Q: Which surface does the binder cover on this target, a PASTA domain-containing protein from Actinoplanes?

The target sequence: MEVADAAGQQAGTVTAVQMPGTQVRPDVAAGIAEELMATGYVRIDGTGWLSNDTYAGGDQIDEVTEGEPGSVALRVTRDELFRSAS

The starting design, a 71-residue minibinder: SIRMIRMRIAMKLRRLNRLRRELRAAERAVRREGSEEDAAEAAELRDQVYQTEIEIFLLNIELEEEIAAAQ

The predicted pose of the binder on its target:
């Protein structure tokens, strides 16, 4: 499932989805982790070894399009996503 | 409407439960001596699970907005 940012750039592929109020902690800085757990989030794997995992909060997702594969459109550019701490 | 959004969420939750069962079965087939076809089916089911999860995610946000607007 591919992710495109608000500028139409490829942000990566979806590897996890967590609903608002999740207890599953994302691998980001502590203050950001609490916010993402409250809003829900999508984990995005970059395109290979050149990119780290990133996280989109619930407010950063615009829409999902059904397909084979499906796709996600973001409200923000990929630079505004939260990068993995590790 | 709030009623319609709740109905759509319920329908997608039933779909999600079905897809998760199918995905688990497909993943078992891959572990046994999975063919290239078995791996492709598991990948397609995983994609459909993610699509359905994100759809429910967005509908829950829409529902919260409609509830707040009705207060």
């Amino acid at each position: 499932m591919e992710v495109a940012d608000a500028a139409g750039q490829q942000a990566g592929t979806v590897t996890a989805v967590q609903m608002p109020g999740t207890q599953v902690r994302p691998d980001v800085a502590a203050g950001i982790a609490e916010e993402l757990m409250a809003t829900g989030y999508v984990r995005i794997d970059g395109t290979g070894w050149l990119s780290n995992d990133t996280y989109a909060g619930g407010d950063q997702i615009d829409e999902v399009t059904e397909g084979e594969p499906g796709s996600v459109a973001l409200r923000v550019t990929r630079d505004e996503l939260f990068r993995s701490a590790s | 409407s709030i009623r319609m959004i709740r109905m759509r969420i319920a329908m997608k939750l039933r779909r999600l439960n079905r897809l998760r069962r199918e995905l688990r079965a497909a993943e078992r087939a891959v572990r046994r001596e999975g063919s290239e076809e078995d791996a492709a089916e598991a990948a397609e089911l995983r994609d459909q699970v993610y699509q359905t999860e994100i759809e429910i995610f967005l509908l829950n946000i829409e529902l919260e907005e409609e509830i707040a607007a009705a207060q």

A: It covers a patch of strands and neighbouring loops. The binder's second helix lies across the target's hydrophobic Met1, Val17, Met19, Val42 and Val64, with exposed backbone and the acidic Glu63, Glu66 and Glu68 alongside. All structures and outcomes here come from computation, and none has been measured in an assay.

Q: Taking the starting design as the template, would a mutant with binder Glu44 to Asp outcompete it for the target?

A: Plausibly not; they look evenly matched in the prediction. Glu44 rests against the target's Glu68, a like charge, while the shorter Asp makes no lasting contact. Binder Tyr50 also reaches target Val17, without evident benefit.

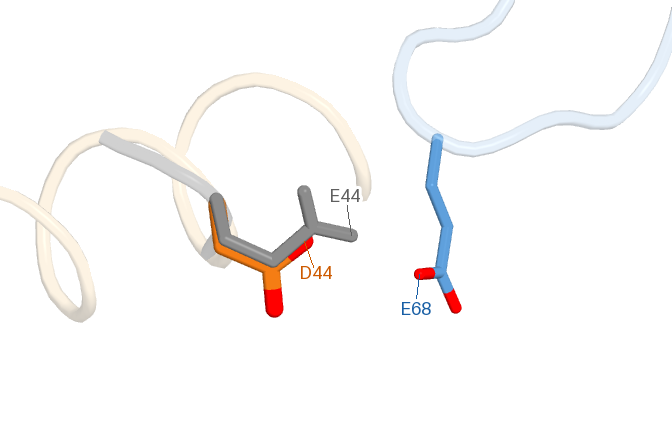
Glu44 to Asp near target Glu68, with the old side chain in gray, the new one in orange and target residues in blue. Dashes in these pictures mark polar contacts in a single prediction; the text counts only contacts that most of the models share.

Q: Does Asp47 to Asn bring about stronger binding than the template's?

A: No, predicted binding is about the same. Asp47 hydrogen bonds to the backbone of target Met1 and Gly70, and Asn keeps only the Met1 bond. Binder Gln51 loses its bond to target Gly67, but Tyr50 gains contact with target Ala16 and Val17, which may compensate.

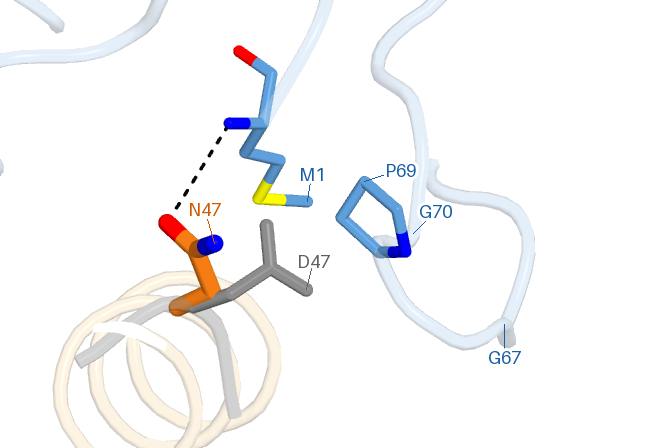
Asp47 to Asn beside target Met1, Gly67, Pro69 and Gly70.

Q: Does Ile54 to Trp weaken or strengthen the association?

A: It greatly weakens the modelled association. Ile54 nestles among target Met1, Val17, Val42 and Val64, and with Trp the binder cannot be placed reliably. The large indole ring probably does not fit this hydrophobic hollow.

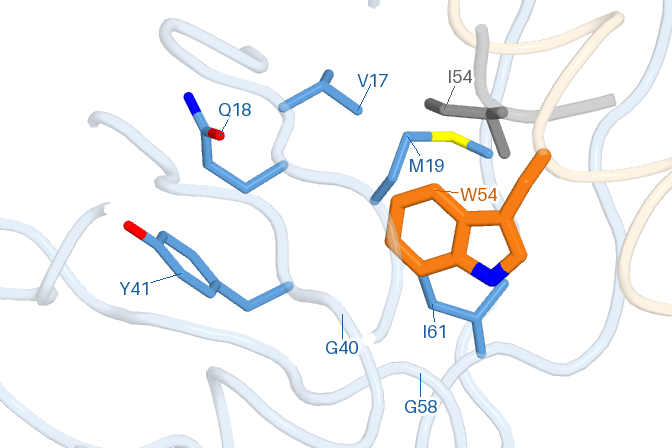
Ile54 to Trp with target residues including Val17, Met19, Tyr41 and Ile61.

Q: Would the Glu53 to Tyr mutant outcompete the template?

A: No, it is predicted to lose. Tyr keeps the contact with target Val17 and adds Met19, while binder Asp47 stops resting on target Met1. The contacts do not clearly explain the decline.

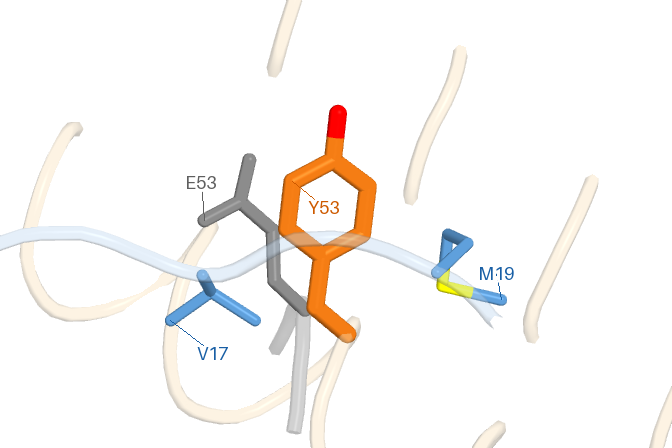
Glu53 to Tyr beside target Val17 and Met19.

Q: Do Asp47 to Ser and Leu58 to Arg together give stronger binding?

A: No, predicted binding weakens sharply, and no dependable complex emerges. In the template, Asp47 bonds to the target backbone and Leu58 lies against target Glu63. Lost hydrogen bonds or a long, charged side chain in a packed spot could be responsible; this mutant cannot separate them.

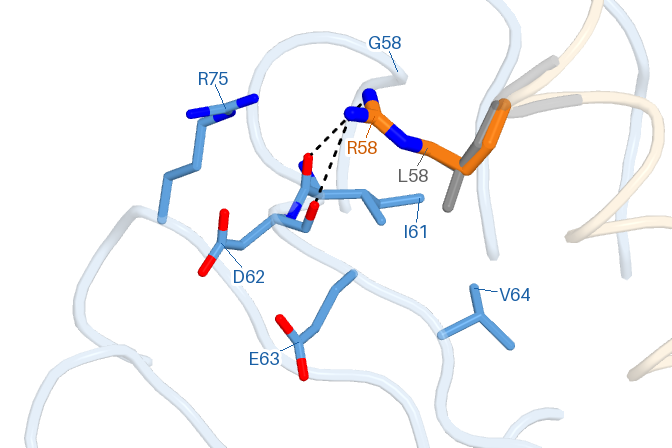
Leu58 to Arg with target residues including Ile61, Asp62, Glu63 and Arg75.

Q: Does Glu53 to Gly weaken or strengthen the association?

A: It does neither in the prediction. Glu53 leans on target Val17, whereas Gly only grazes Val17 and Met19. Since the whole side chain can go, it seems to contribute little.

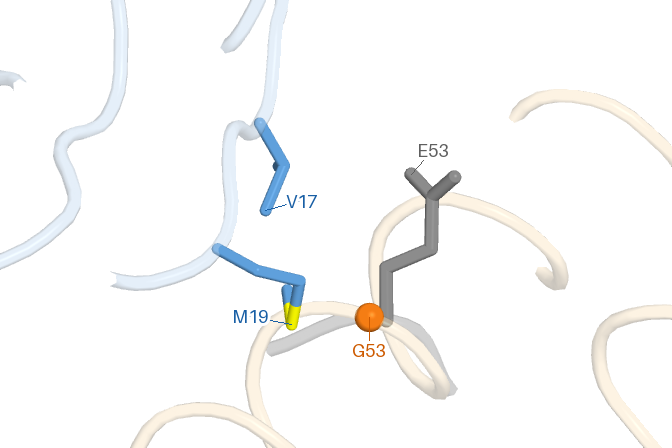
Glu53 to Gly near target Val17 and Met19.

Q: Would Tyr50 to Lys let the binder outcompete the template?

A: No, it would be expected to lose. Tyr50 covers target Val14 and Thr15 and hydrogen bonds to the Thr15 backbone. With Lys, the binder's placement becomes uncertain. A flexible, charged chain is probably a poor substitute for a flat ring against this strand.

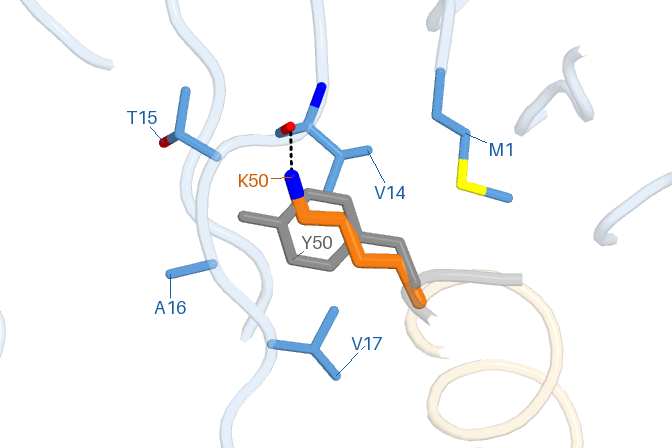
Tyr50 to Lys with target Met1, Val14, Thr15, Ala16 and Val17.

Q: Does pairing Glu44 to Arg with Asp47 to Ser strengthen binding?

A: No, computed binding matches the template's. Arg44 touches target Glu68 without the like-charge conflict, but Ser47 gives up the backbone bonds to target Met1 and Gly70. A gain and a loss may cancel. Tolerance of Ser here also casts suspicion on Arg58 in the earlier pair.

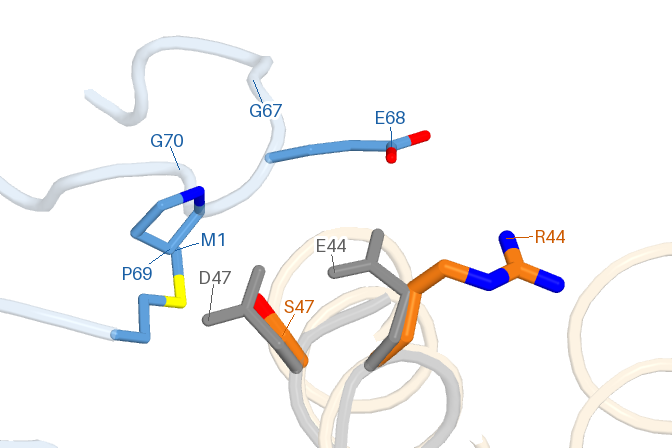
Asp47 to Ser and Glu44 to Arg near target Met1, Glu68, Pro69 and Gly70.

Q: Does Glu55 to Gln weaken or strengthen the association?

A: It strengthens the predicted association, and this mutant becomes the template. Glu55 sits close to the negative target Glu66. The neutral amide instead hydrogen bonds to it and rests on target Val64, while binder Lys12 gains a salt bridge with Glu66. Repulsion seems to give way to attraction.

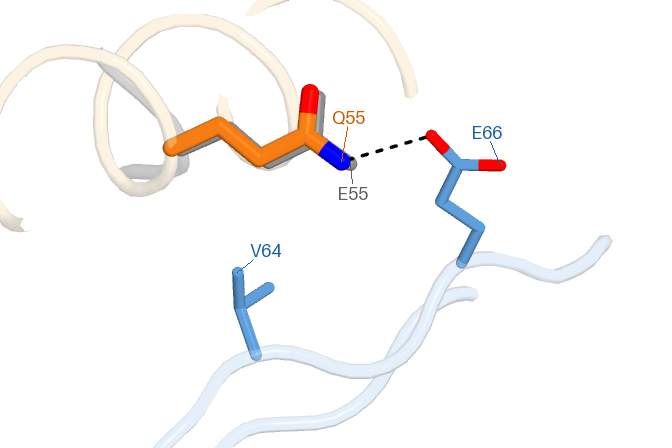
Glu55 to Gln beside target Val64 and Glu66.

Q: Would a mutant with Glu53 to Gln and Ile61 to Val outcompete this new template?

A: Plausibly not; the two are predicted to be about level. Gln53 keeps target Val17 but leaves Met19, and the shorter Val61 no longer holds against target Gly58. Neither lost contact appears important.

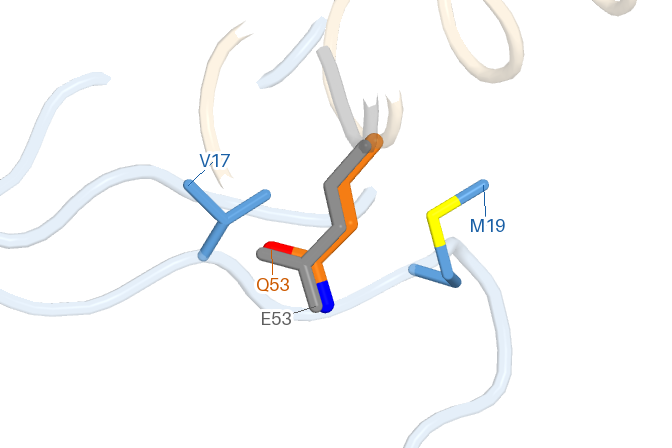
Glu53 to Gln next to target Val17 and Met19.

Q: With Gln55 in place, does Asp47 to Asn bring about stronger binding?

A: No, modelled binding weakens. This time Asn loses the backbone bonds to both target Met1 and Gly70, retaining only contact with Pro69, and binder Ile54 slips off Met1. That fuller loss may explain why a replacement tolerated in the starting design now carries a cost.

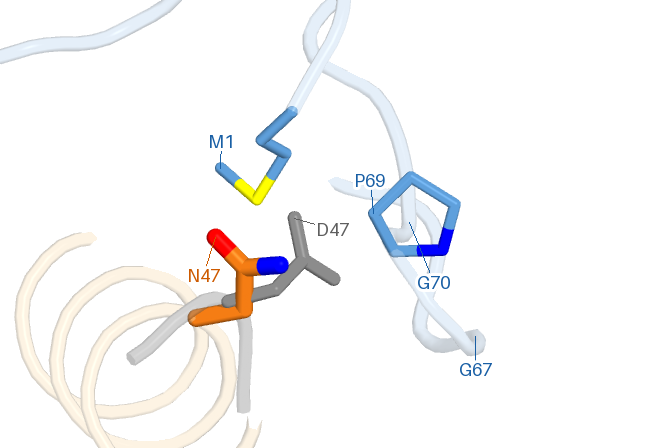
Asp47 to Asn with target Met1, Gly67, Pro69 and Gly70.

Q: Does Gln51 to Met loosen or tighten the association?

A: It is predicted to loosen it. Met still touches target Met1 and reaches Glu66, but cannot replace the amide's hydrogen bond to the target Gly67 backbone. Binder Asp47 also loses its bond to Gly70, suggesting that the two polar side chains hold this target loop together.

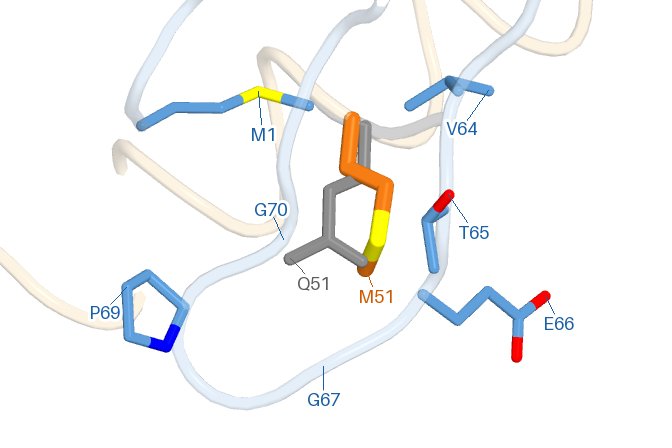
Gln51 to Met among target residues including Met1, Glu66, Gly67 and Gly70.

Q: Would the Gln55 to Trp mutant outcompete the template?

A: Probably not; the prediction has them evenly matched. Trp preserves the contact with target Val64 and the hydrogen bond to Glu66, and its extra packing brings no clear gain. Being an uncharged hydrogen bond donor seems to matter more here than size.

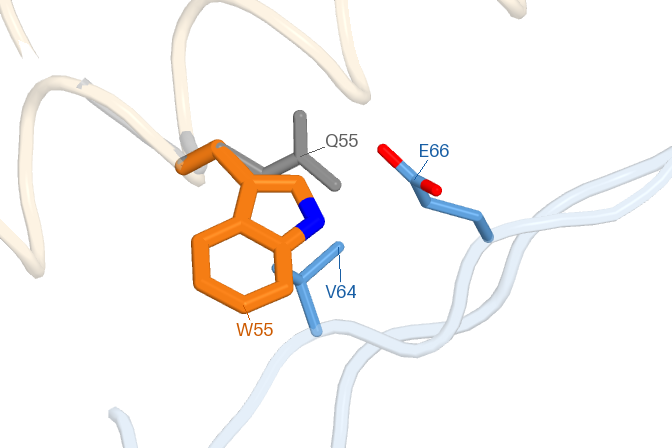
Gln55 to Trp beside target Val64 and Glu66.

Q: Does Asp47 to Met produce stronger binding?

A: No, weaker binding is predicted. Met lies against target Met1 and Pro69 but makes none of Asp's backbone bonds, and binder Ile54 again loses Met1. Hydrophobic contact apparently cannot stand in for those bonds.

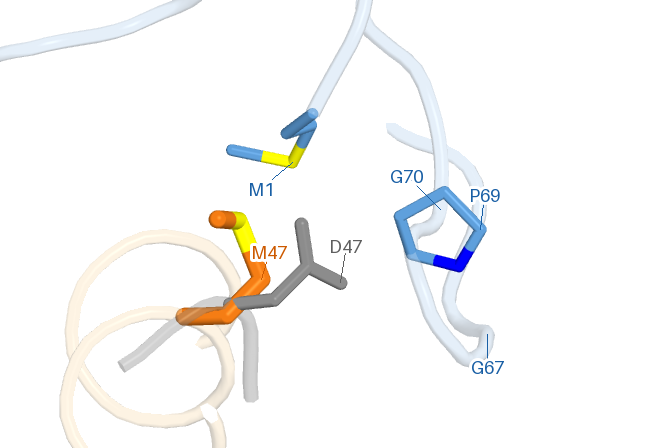
Asp47 to Met near target Met1, Gly67, Pro69 and Gly70.

Q: Do Glu44 to Arg and Ile61 to Lys together weaken or strengthen the association?

A: They strengthen it in the prediction, and both enter the template. Arg44 only brushes target Glu68 but removes a like charge, and Lys61 hydrogen bonds to the backbone of target Gly58. Binder Gln48 also gains a bond to the target Gly67 backbone. Positive charge plausibly suits this acidic surface, though neither replacement can be credited alone.

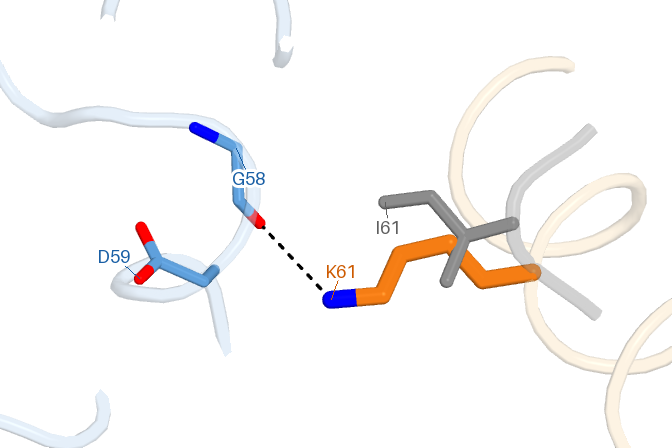
Ile61 to Lys beside target Gly58 and Asp59.

Q: Would a Phe57 to Ile mutant outcompete that template?

A: Yes, by a wide predicted margin, so it becomes the template. Phe57 touches target Pro20 and Gly58, whereas Ile sits on Pro20 and Gly40. Binder Ile54 and Leu58 now reach target Ile61, and binder Tyr50 reaches target Met1. The smaller side chain may let the helix settle more snugly, outweighing the loss of the salt bridge from binder Lys12.

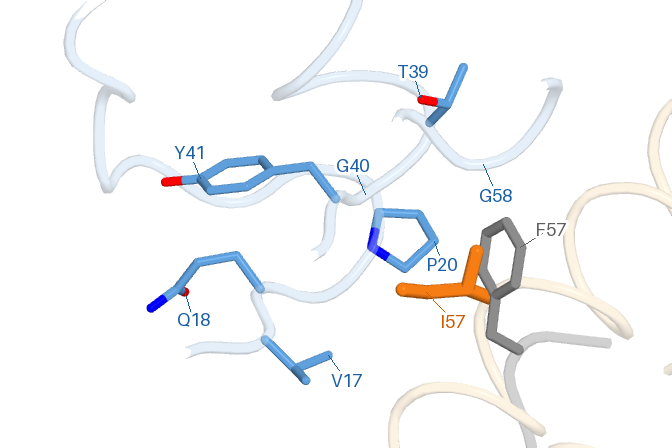
Phe57 to Ile among target residues including Pro20, Gly40, Tyr41 and Gly58.

Q: Does Lys61 to Gly bring about stronger binding?

A: No, computed binding stays about level. Lys61, which in this template rests on target Asp59, gives way to a residue with no persistent contact, while binder Ile57 picks up target Gly58. The Lys side chain looks dispensable in this setting.

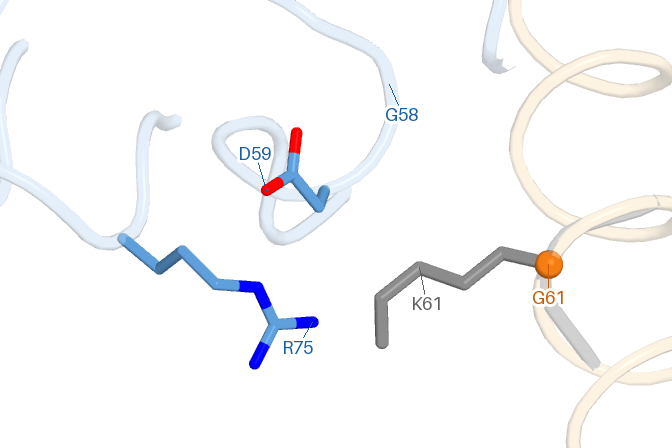
Lys61 to Gly near target Gly58, Asp59 and Arg75.

Q: Does Ile54 to Val weaken or strengthen the association?

A: Neither, according to the prediction. Val keeps target Val17, Ile61 and Val64, loses Met1 and Val42, and gains Val72. A slightly smaller branched side chain seems to fill the hollow adequately.

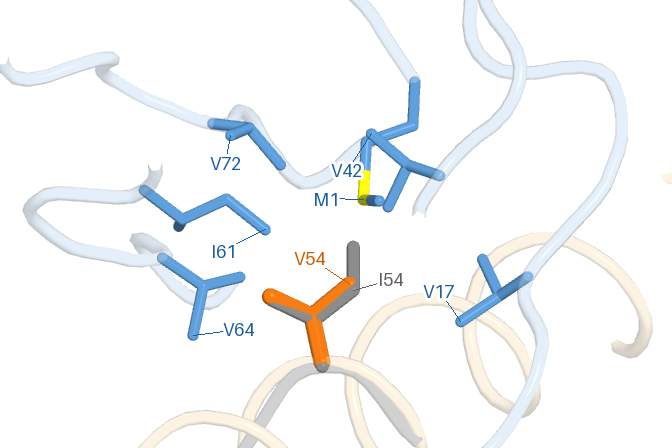
Ile54 to Val amid target Met1, Val17, Val42, Ile61, Val64 and Val72.

Q: Would a mutant with Glu53 to Asn and Ile54 to Met outcompete the template?

A: No, it is predicted to lose heavily. The binder adopts a different pose in which neither new residue keeps hold of the target. Because position 53 tolerates Gly and Gln elsewhere, losing the branched Ile54 is the likelier cause, although the pair leaves that unproven.

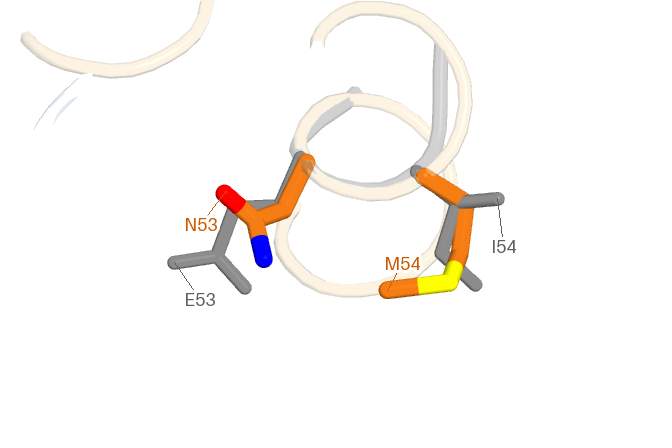
Ile54 to Met and Glu53 to Asn, with the old binder laid onto the new pose and no target residue near enough to draw.

Q: Which design comes out best overall?

A: The one carrying Glu44 to Arg, Glu55 to Gln, Phe57 to Ile and Ile61 to Lys. It is predicted to bind far better than the start, with a confidently modelled interface.

Its sequence: SIRMIRMRIAMKLRRLNRLRRELRAAERAVRREGSEEDAAEAARLRDQVYQTEIQIILLNKELEEEIAAAQ

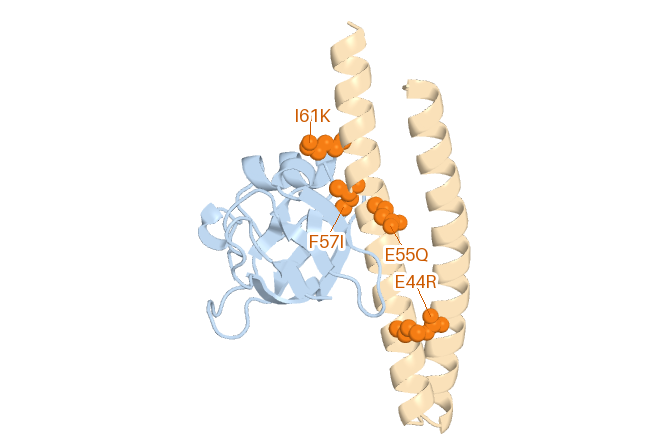
The whole final complex, with the target in pale blue, the binder in pale orange and side chains that differ from the start as orange spheres.

Q: What does this target want from a binder?

A: The predictions favor a helix with a compact hydrophobic centre: Ile or Val at binder position 54, in the hollow around target Val17 and Val64, and Ile rather than Phe at 57, against target Pro20 and Gly40. They support keeping binder Tyr50 along the target strand and, less certainly, Leu58.

Around that centre, they favor binder Asp47 and Gln51 for hydrogen bonds to the target backbone, and a neutral donor such as Gln or Trp at 55, facing target Glu66. Binder Arg44 and Lys61 help as a pair, though position 61, like 53, can accept Gly.

They disfavor an acid at 55, great bulk at 54, Lys at 50, Tyr at 53, and Met in place of the hydrogen bonding side chains at 47 and 51. Asn47 also costs predicted binding once Gln55 is present. Arg58 and Met54 deserve caution, although each appears only alongside another replacement.